The target was a DUF4159 domain-containing protein from Gemmatimonas.

Target sequence: MRAIEPFVFATAQYESGDWDSAPMLPANVIDSIARYTSLPVRPQGVTVPLSSEAVFAYPLLFLTGHLPVRFTTREADVLRKYLVRGGLLFVDDHNHDVDGAFHKTVREEIRRVAGPLAPLPNTHELYRSFFVFENGPPTTSHEMNGWGDNLVHEQLDAVLRNGRISVLYSSKDYSSEWSFHPDNKRFLSVDNTKFAVNLVVYALTR

Starting minibinder: MSDERRVKLQFTKNSLKRQLKNEDSLARFFGGNIGIGEFPEIISKDKKKLKKLAKKILKKYDDDEDDEIIEVEISEESFED

Computed backbone of the complex, before any changes:
């Protein structure tokens, strides 16, 4: 019955870093949901403090940044409850750098609140929740340009809870990739926002 | 009625000020395409427009605290001269 209420894209605000470093991303993902699906979607996303129980209203939280991540005690406590209640946290390293401070520190924080990340099989239902990604997560422009760690990462990592993704982690910089929307103006990009549609559909239907 | 896309962006002045220190960061912040290969020549023109836009935003929200979330509406007109 929740299908009649619109999906709301929620960005997690956390204190330690630059949670607001991809401000176009929600609008572009919302546009792709509206373009490719019949899912009702609110045309504007929201920003929700990770320290606030308001997060419980949102089946998906997006978290990004470049800087070190350290959750406050309150943020960690709220996030633990969010994940126990079936929320999905998507975390993306805006640096695309497994040797960088965001990558190293956020994975420690995820371990603390959710458990250890492990590779998600590219056969997981996420990769066919709406569009079919036969080879797993699509390569980003940052990866193709050799920026950041100069690697192409063939898998995402996840923490599973009751057989479902609780935390999904990307080192690939989808934060830049999904900020590049072709219909959002003068720049051309590959439309990898289709994978963001898969993520949202998975979050709503699992 | 309106054909033009209008989106509300949410960020802090601290974050926008950080982007002004690096033109590539500013382009990425507002959804610029860094692209495979190289920056297109149009991006250098857009960097000047983006700096103007960033300075207008900072002036418009001068009374807000640097760490407060501001909401900025962006449209195609925001990127034109």
């Amino acid at each position: 019955m929740r299908a009649i209420e619109p999906f709301v894209f929620a960005t997690a605000q956390y204190e330690s870093g630059d949670w607001d470093s991809a401000p176009m991303l929600p609008a572009n993902v919302i546009d792709s949901i509206a373009r490719y699906t019949s899912l009702p979607v609110r045309p504007q996303g929201v920003t929700v403090p990770l320290s606030s129980e308001a997060v419980f209203a949102y089946p998906l939280l997006f978290l990004t940044g470049h800087l070190p991540v350290r959750f406050t005690t309150r943020e960690a406590d709220v996030l633990r409850k969010y994940l126990v209640r079936g929320g999905l946290l998507f975390v993306d390293d805006h640096n695309h750098d497994v040797d960088g401070a965001f990558h190293k520190t956020v994975r420690e924080e995820i371990r603390r609140v959710a458990g250890p990340l492990a590779p998600l099989p590219n056969t997981h239902e996420l990769y066919r929740s709406f569009f079919v990604f036969e080879n797993g997560p699509p390569t980003t422009s940052h990866e193709m340009n050799g920026w950041g760690d100069n690697l192409v990462h063939e898998q995402l990592d996840a923490v599973l809870r009751n057989g479902r993704i609780s935390v999904l982690y990307s080192s690939k910089d989808y934060s830049s990739e999904w900020s590049f929307h072709p219909d959002n103006k003068r720049f051309l990009s590959v439309d990898n926002t289709k994978f963001a549609v898969n993520l949202v559909v998975y979050a709503l239907t699992r | 009625m309106s054909d033009e896309r209008r989106v509300k962006l949410q960020f802090t002045k601290n974050s926008l000020k950080r982007q002004l220190k690096n033109e590539d960061s500013l382009a990425r912040f507002f959804g610029g395409n860094i692209g495979i290969g190289e920056f297109p020549e149009i991006i250098s023109k857009d960097k000047k427009k983006l700096k103007k836009l960033a300075k207008k935003i900072l002036k418009k929200y001068d009374d807000d605290e640097d760490d407060e979330i501001i909401e900025v509406e962006i449209s195609e007109e925001s990127f034109e001269d």

Every structure and outcome here was computed, and none was measured in a laboratory.

## Candidate 1: Lys8 and Glu76

The binder received phenylalanine in place of Lys8 and glutamine in place of Glu76. Lys8, on the first strand, lay against the target's Gln44 and hydrogen-bonded to it through the backbone; Glu76 had no lasting contact. The pair was predicted to hinder binding severely, leaving the starting design as the reference. No reliable pose emerged, and neither substitution could be blamed alone.

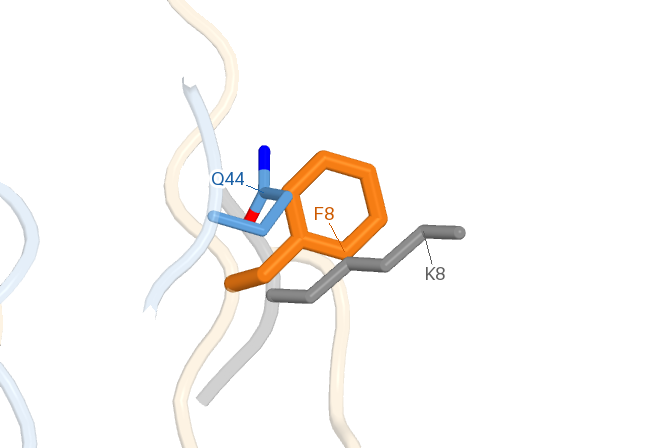
Phenylalanine in place of Lys8 near the target's Gln44, with the old side chain gray, the new one orange and target residues blue. The close-ups each come from a single predicted structure, whose polar contacts are dashed; a bond that most other predictions lack is treated as absent in the text.

## Candidate 2: Leu9 and Glu76

Glutamine went in place of Leu9, which rested on the target's Pro23 and Met24, and aspartate in place of Glu76. Predicted binding went down sharply, and the model could not settle on a complex. A polar amide probably suited that hydrophobic patch poorly.

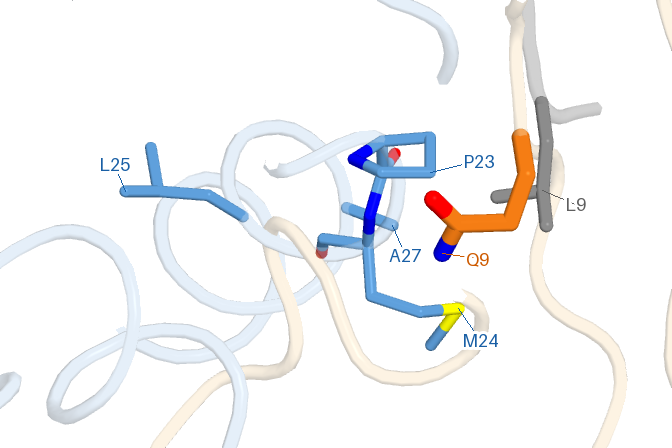
Glutamine in place of Leu9, with the target's Pro23, Met24, Leu25 and Ala27.

## Candidate 3: Gly31 and Asn33

This candidate had alanine in place of Gly31 and tryptophan in place of Asn33. In this loop, Gly31 grazed the target's Met24, Ser179 and Phe180, while Asn33 leaned on its Phe187. The modelled binder became far less sticky. Ala31 met the target's Phe180 and Trp33 its Met24, but the pose shifted and the binder's Arg5 lost its hydrogen bond to the target's Ala27 backbone. The added bulk may have displaced the binder.

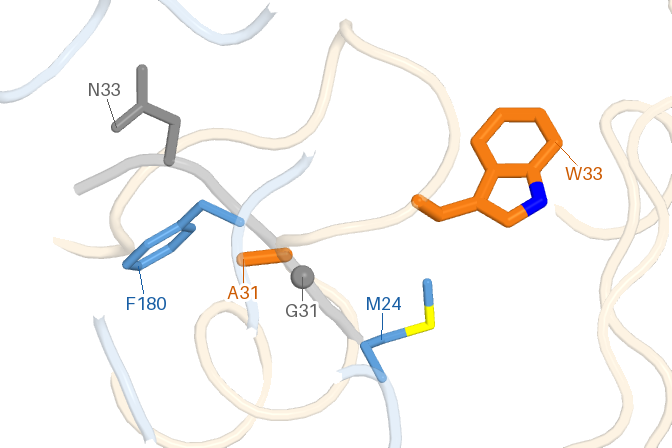
Tryptophan in place of Asn33 and alanine in place of Gly31, with the target's Met24 and Phe180.

## Candidate 4: Gly32 and Gly37

Aspartate went in place of Gly32 and alanine in place of Gly37, loop glycines that brushed the target's Phe180 and Asn145, respectively. The variant was predicted to be less able to bind. In a different pose, Asp32 hydrogen-bonded to the target's His66, His94, His142 and Ser176, and Ala37 lay on its Phe187. Repulsion from the target's nearby Asp173, or lost loop flexibility, may have outweighed those gains.

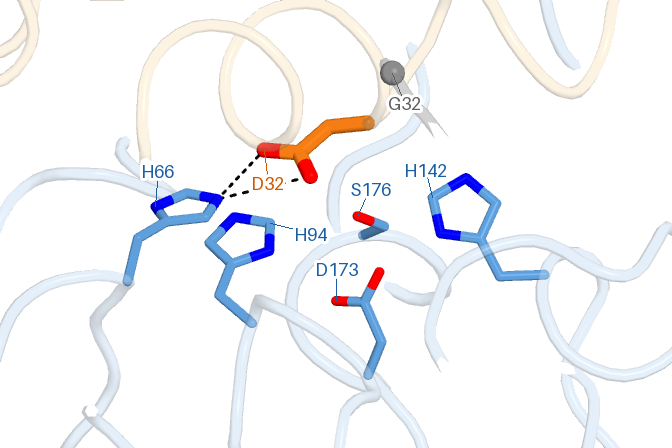
Aspartate in place of Gly32, with the target's His66, His94, His142, Asp173 and Ser176.

## Candidate 5: Arg28 and Ile34

The substitutions were lysine in place of Arg28, which lay against the target's Trp147 from the second helix, and methionine in place of Ile34, which skimmed its Trp147 and Phe180. The model suggested about the same binding, and the reference stayed. Lys28 only grazed the target's His142 and Ser179, and Met34 held no contact, so neither old side chain seemed essential in this pose.

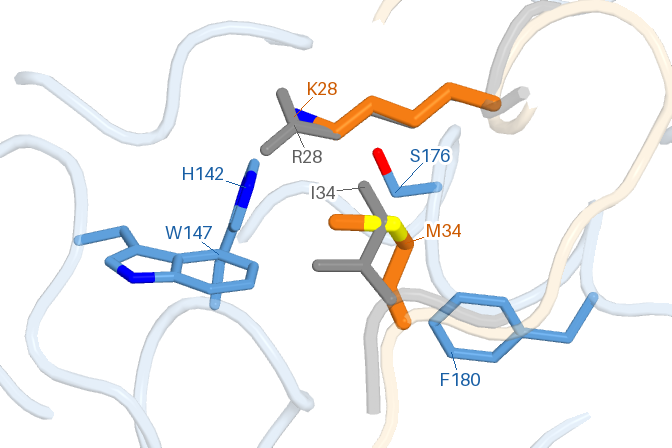
Lysine in place of Arg28 and methionine in place of Ile34, with the target's His142, Trp147, Ser176 and Phe180.

## Candidate 6: Arg5 and Gly32

Asparagine went in place of Arg5 and tryptophan in place of Gly32, beside the target's Phe180. Arg5 had formed a salt bridge with the target's Asp31 and hydrogen bonds to its Asn28 and Ala27 backbone. These changes were predicted to hinder binding greatly, and gave no dependable pose. Asparagine lacked arginine's reach and charge, while tryptophan may have crowded the loop.

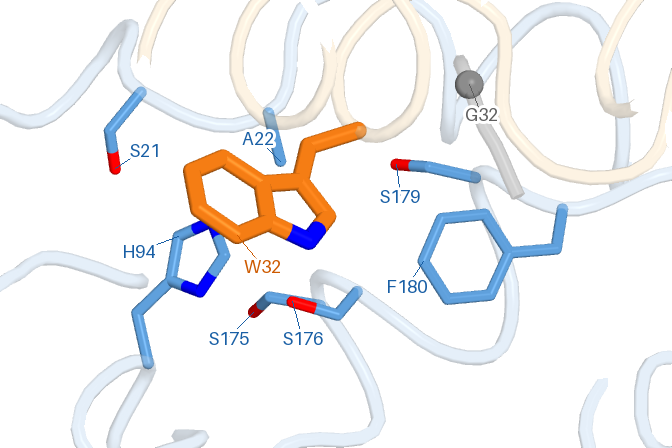
Tryptophan in place of Gly32, with target residues including His94, Ser176 and Phe180.

## Candidate 7: Gln10 and Gly31

This candidate carried arginine in place of Gln10, which hydrogen-bonded to the backbone and side chain of the target's Thr47, and phenylalanine in place of the lightly contacting Gly31. Computed binding fell steeply. The binder sat differently, with Arg10 against the target's Met24 and His181 and Phe31 on its Trp147. Losing the strand's hydrogen bonds or enlarging the glycine could each have unseated it.

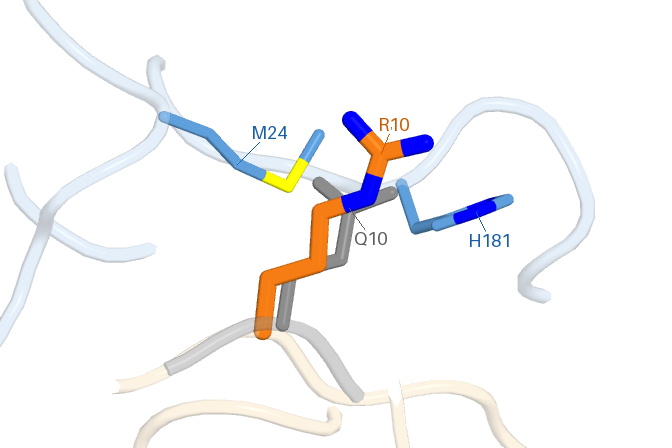
Arginine in place of Gln10, with the target's Met24 and His181.

## Candidate 8: Phe29 and Glu76

Proline went in place of Phe29, whose ring covered the target's Ser21 and Pro23, and arginine in place of Glu76. The binder came out much less sticky in the prediction, with no trustworthy pose. Proline removed the ring and probably distorted the second helix.

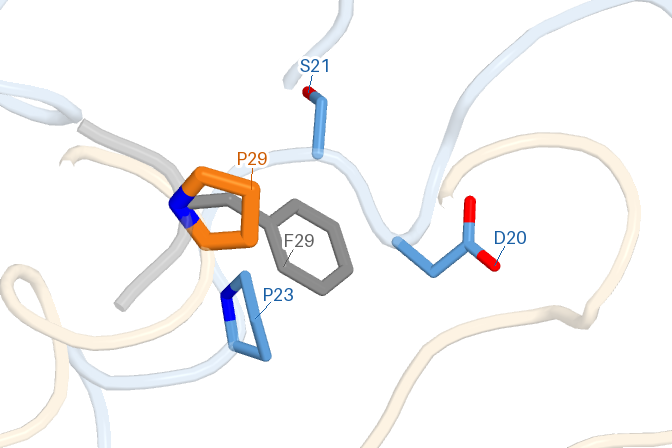
Proline in place of Phe29, with the target's Asp20, Ser21 and Pro23.

## Candidate 9: Asp46 and Phe79

Glutamate went in place of Asp46 and threonine in place of Phe79, helical residues without steady target contacts. The variant was predicted to be better able to bind and became the reference. Neither new residue engaged the target, yet the binder's Ser15 gained a hydrogen bond to the target's Asp20 backbone, and Arg28 now hydrogen-bonded to the target's Ser176 and lay on its Phe180. The effect seemed indirect, and the contacts did not reveal its cause.

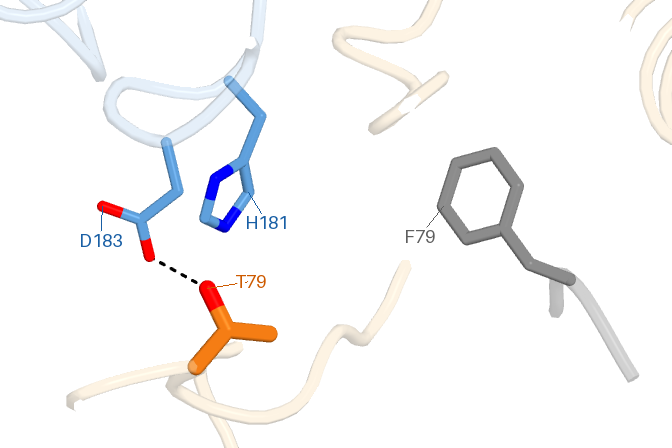
Threonine in place of Phe79, with the target's His181 and Asp183.

## Candidate 10: Ser15 and Phe39

The new reference received glutamate in place of Ser15, a hydrogen-bond partner of the target's Asp20, and isoleucine in place of Phe39, a loop residue with no stable contact. Modelled binding was far worse, and no convincing complex formed. Glutamate likely set a repelling charge where a small hydroxyl had fitted.

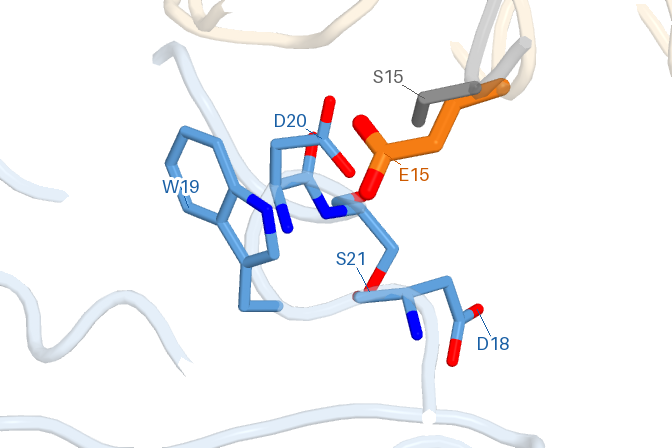
Glutamate in place of Ser15, with the target's Asp18, Trp19, Asp20 and Ser21.

## Candidate 11: Phe39 and Glu76

Isoleucine in place of Phe39 returned, with glycine in place of Glu76, which by now grazed the target's Met24 and His181. The combination was predicted to hinder binding. Neither new residue held a contact, and the target's His181 lost the binder's Asn33 while gaining its Arg5. Glycine may have loosened the last helix. This milder loss also pointed to Glu15 as the main problem in the previous candidate.

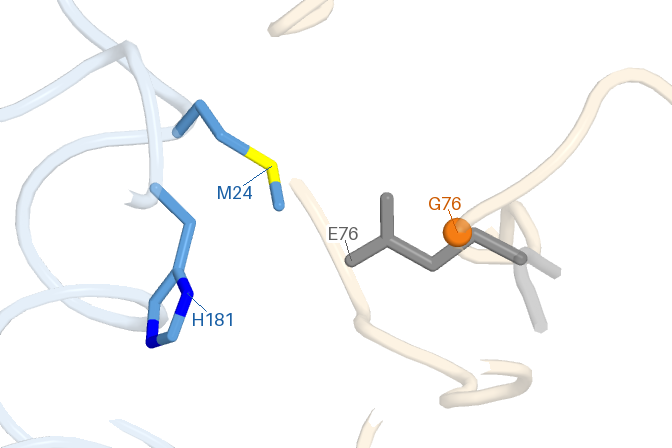
Glycine in place of Glu76, with the target's Met24 and His181.

## Candidate 12: Gln19 and Arg28

Leucine went in place of Gln19, which brushed the target's Ser21, and lysine in place of Arg28, now engaged with its Ser176 and Phe180. Predicted binding dropped heavily, without a reliable pose. Lysine had been tolerated before Arg28 made these contacts, so arginine's flat, hydrogen-bonding tip may have become important. Leu19 could equally have been responsible.

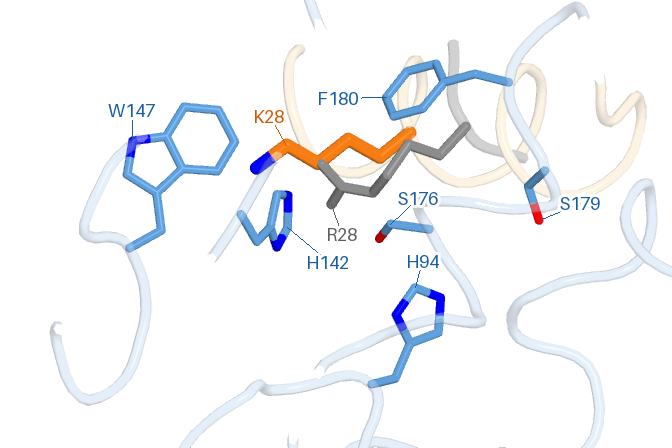
Lysine in place of Arg28, with target residues including His94, Ser176 and Phe180.

## Candidate 13: Ala27 and Ile34

Glutamine went in place of Ala27, which had no steady contact, and aspartate in place of Ile34, which now skimmed the target's Asn184. The pair made the modelled binder stickier and was carried into the reference. Gln27 only brushed the target's Phe180, while Asp34 lay against that ring and hydrogen-bonded to the target's Ser141.

Nearby, the binder's Arg28 hydrogen-bonded to the target's His66, Gly32 paired backbones with its His181, and Ile36 settled on its Ser141, although Asn33 left His181. A short polar side chain plausibly anchored the loop, but the two substitutions were not tested separately.

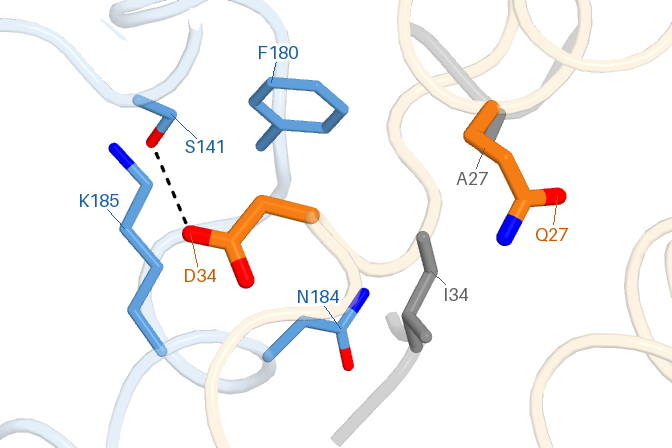
Aspartate in place of Ile34 and glutamine in place of Ala27, with the target's Ser141, Phe180, Asn184 and Lys185.

## Candidate 14: Gly32 and Asn33

Aspartate went in place of Gly32, backbone-bonded to the target's His181, and glutamine in place of Asn33, which rested on its Asn184. The variant was expected to be less able to bind. Both new residues made only glancing contacts, the backbone bond disappeared, and the binder's Asp34 lost its bond to the target's Ser141. The loop's shape probably depended on glycine.

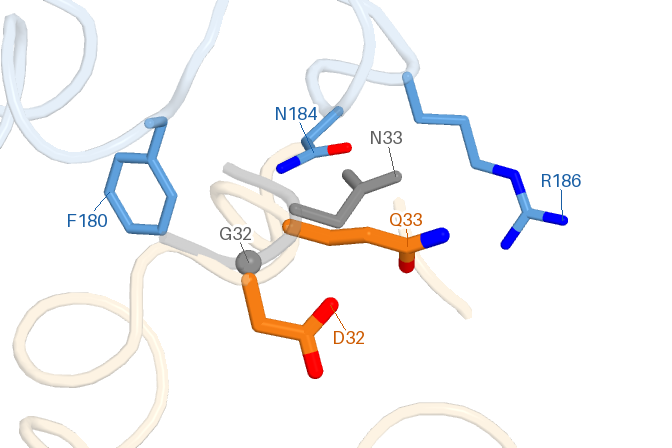
Glutamine in place of Asn33 and aspartate in place of Gly32, with the target's Phe180, Asn184 and Arg186.

## Candidate 15: Phe29 and Asp34

Leucine went in place of Phe29, on the target's Ser21 and Pro23, and glutamate in place of Asp34, on its Ser141 and Phe180. Relative to the reference, predicted binding was much worse. Glu34 kept both partners and added the target's Phe187, but Leu29 retained only Pro23. The binder's Arg5 and Arg28 lost salt bridges to the target's Asp31 and Asp173, respectively, suggesting that the altered side-chain sizes disturbed the wider fit.

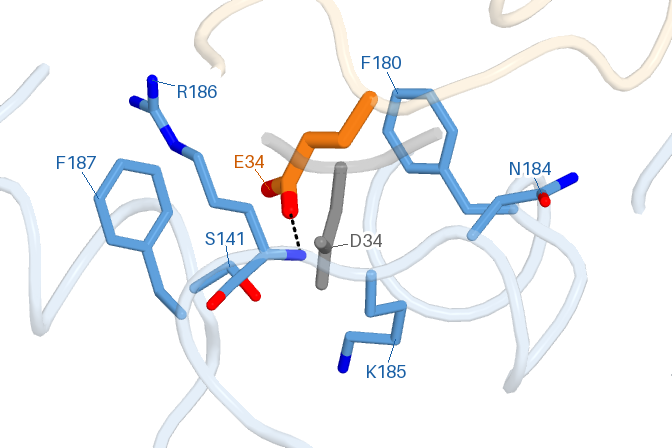
Glutamate in place of Asp34, with target residues including Ser141, Phe180 and Phe187.

## Candidate 16: Leu9 and Phe29

Phenylalanine went in place of Leu9 and tryptophan in place of Phe29, both of which bore on the target's Pro23. The pair was predicted to hinder binding badly, and yielded no credible pose. Two larger side chains may have overfilled the shared patch.

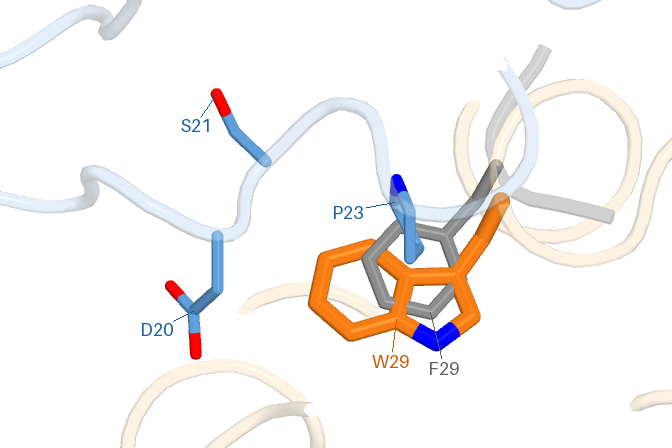
Tryptophan in place of Phe29, with the target's Asp20, Ser21 and Pro23.

## What the predictions favored

Candidate 13 was the best overall, with a confidently modelled interface and far better predicted binding than the start. It carried Gln27, Asp34, Glu46 and Thr79.

Final sequence: MSDERRVKLQFTKNSLKRQLKNEDSLQRFFGGNDGIGEFPEIISKEKKKLKKLAKKILKKYDDDEDDEIIEVEISEESTED

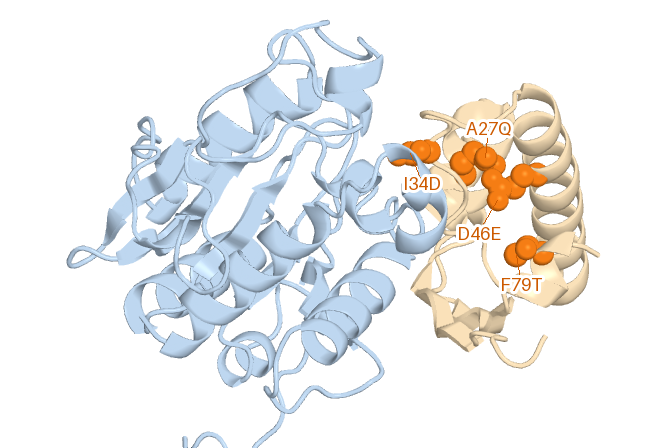
The final complex, with the target pale blue, the binder pale orange and side chains that differ from the start as orange spheres.

The predictions favored closely fitting hydrophobic side chains around the target's Pro23 and Met24, supplied by the binder's Val7, Leu9, Phe11 and Phe29. Polar groups flanked them: Thr12 and Ser15 for the target's Asp20, and Gln10 for its Thr47. Arginines at binder positions 5, 18 and 28 answered the target's Asp31, Asp18 and Asp173, respectively. In the binder's loop, Gly31 and Gly32 bonded to the target's His181 backbone, and the short Asp34 reached its Ser141.

Because substitutions came in pairs, the cautions remained inferences. The predictions disfavored replacing those two glycines, resizing Leu9 or Phe29, shortening Arg5, and placing acidic groups beside the target's Asp20 or Asp173.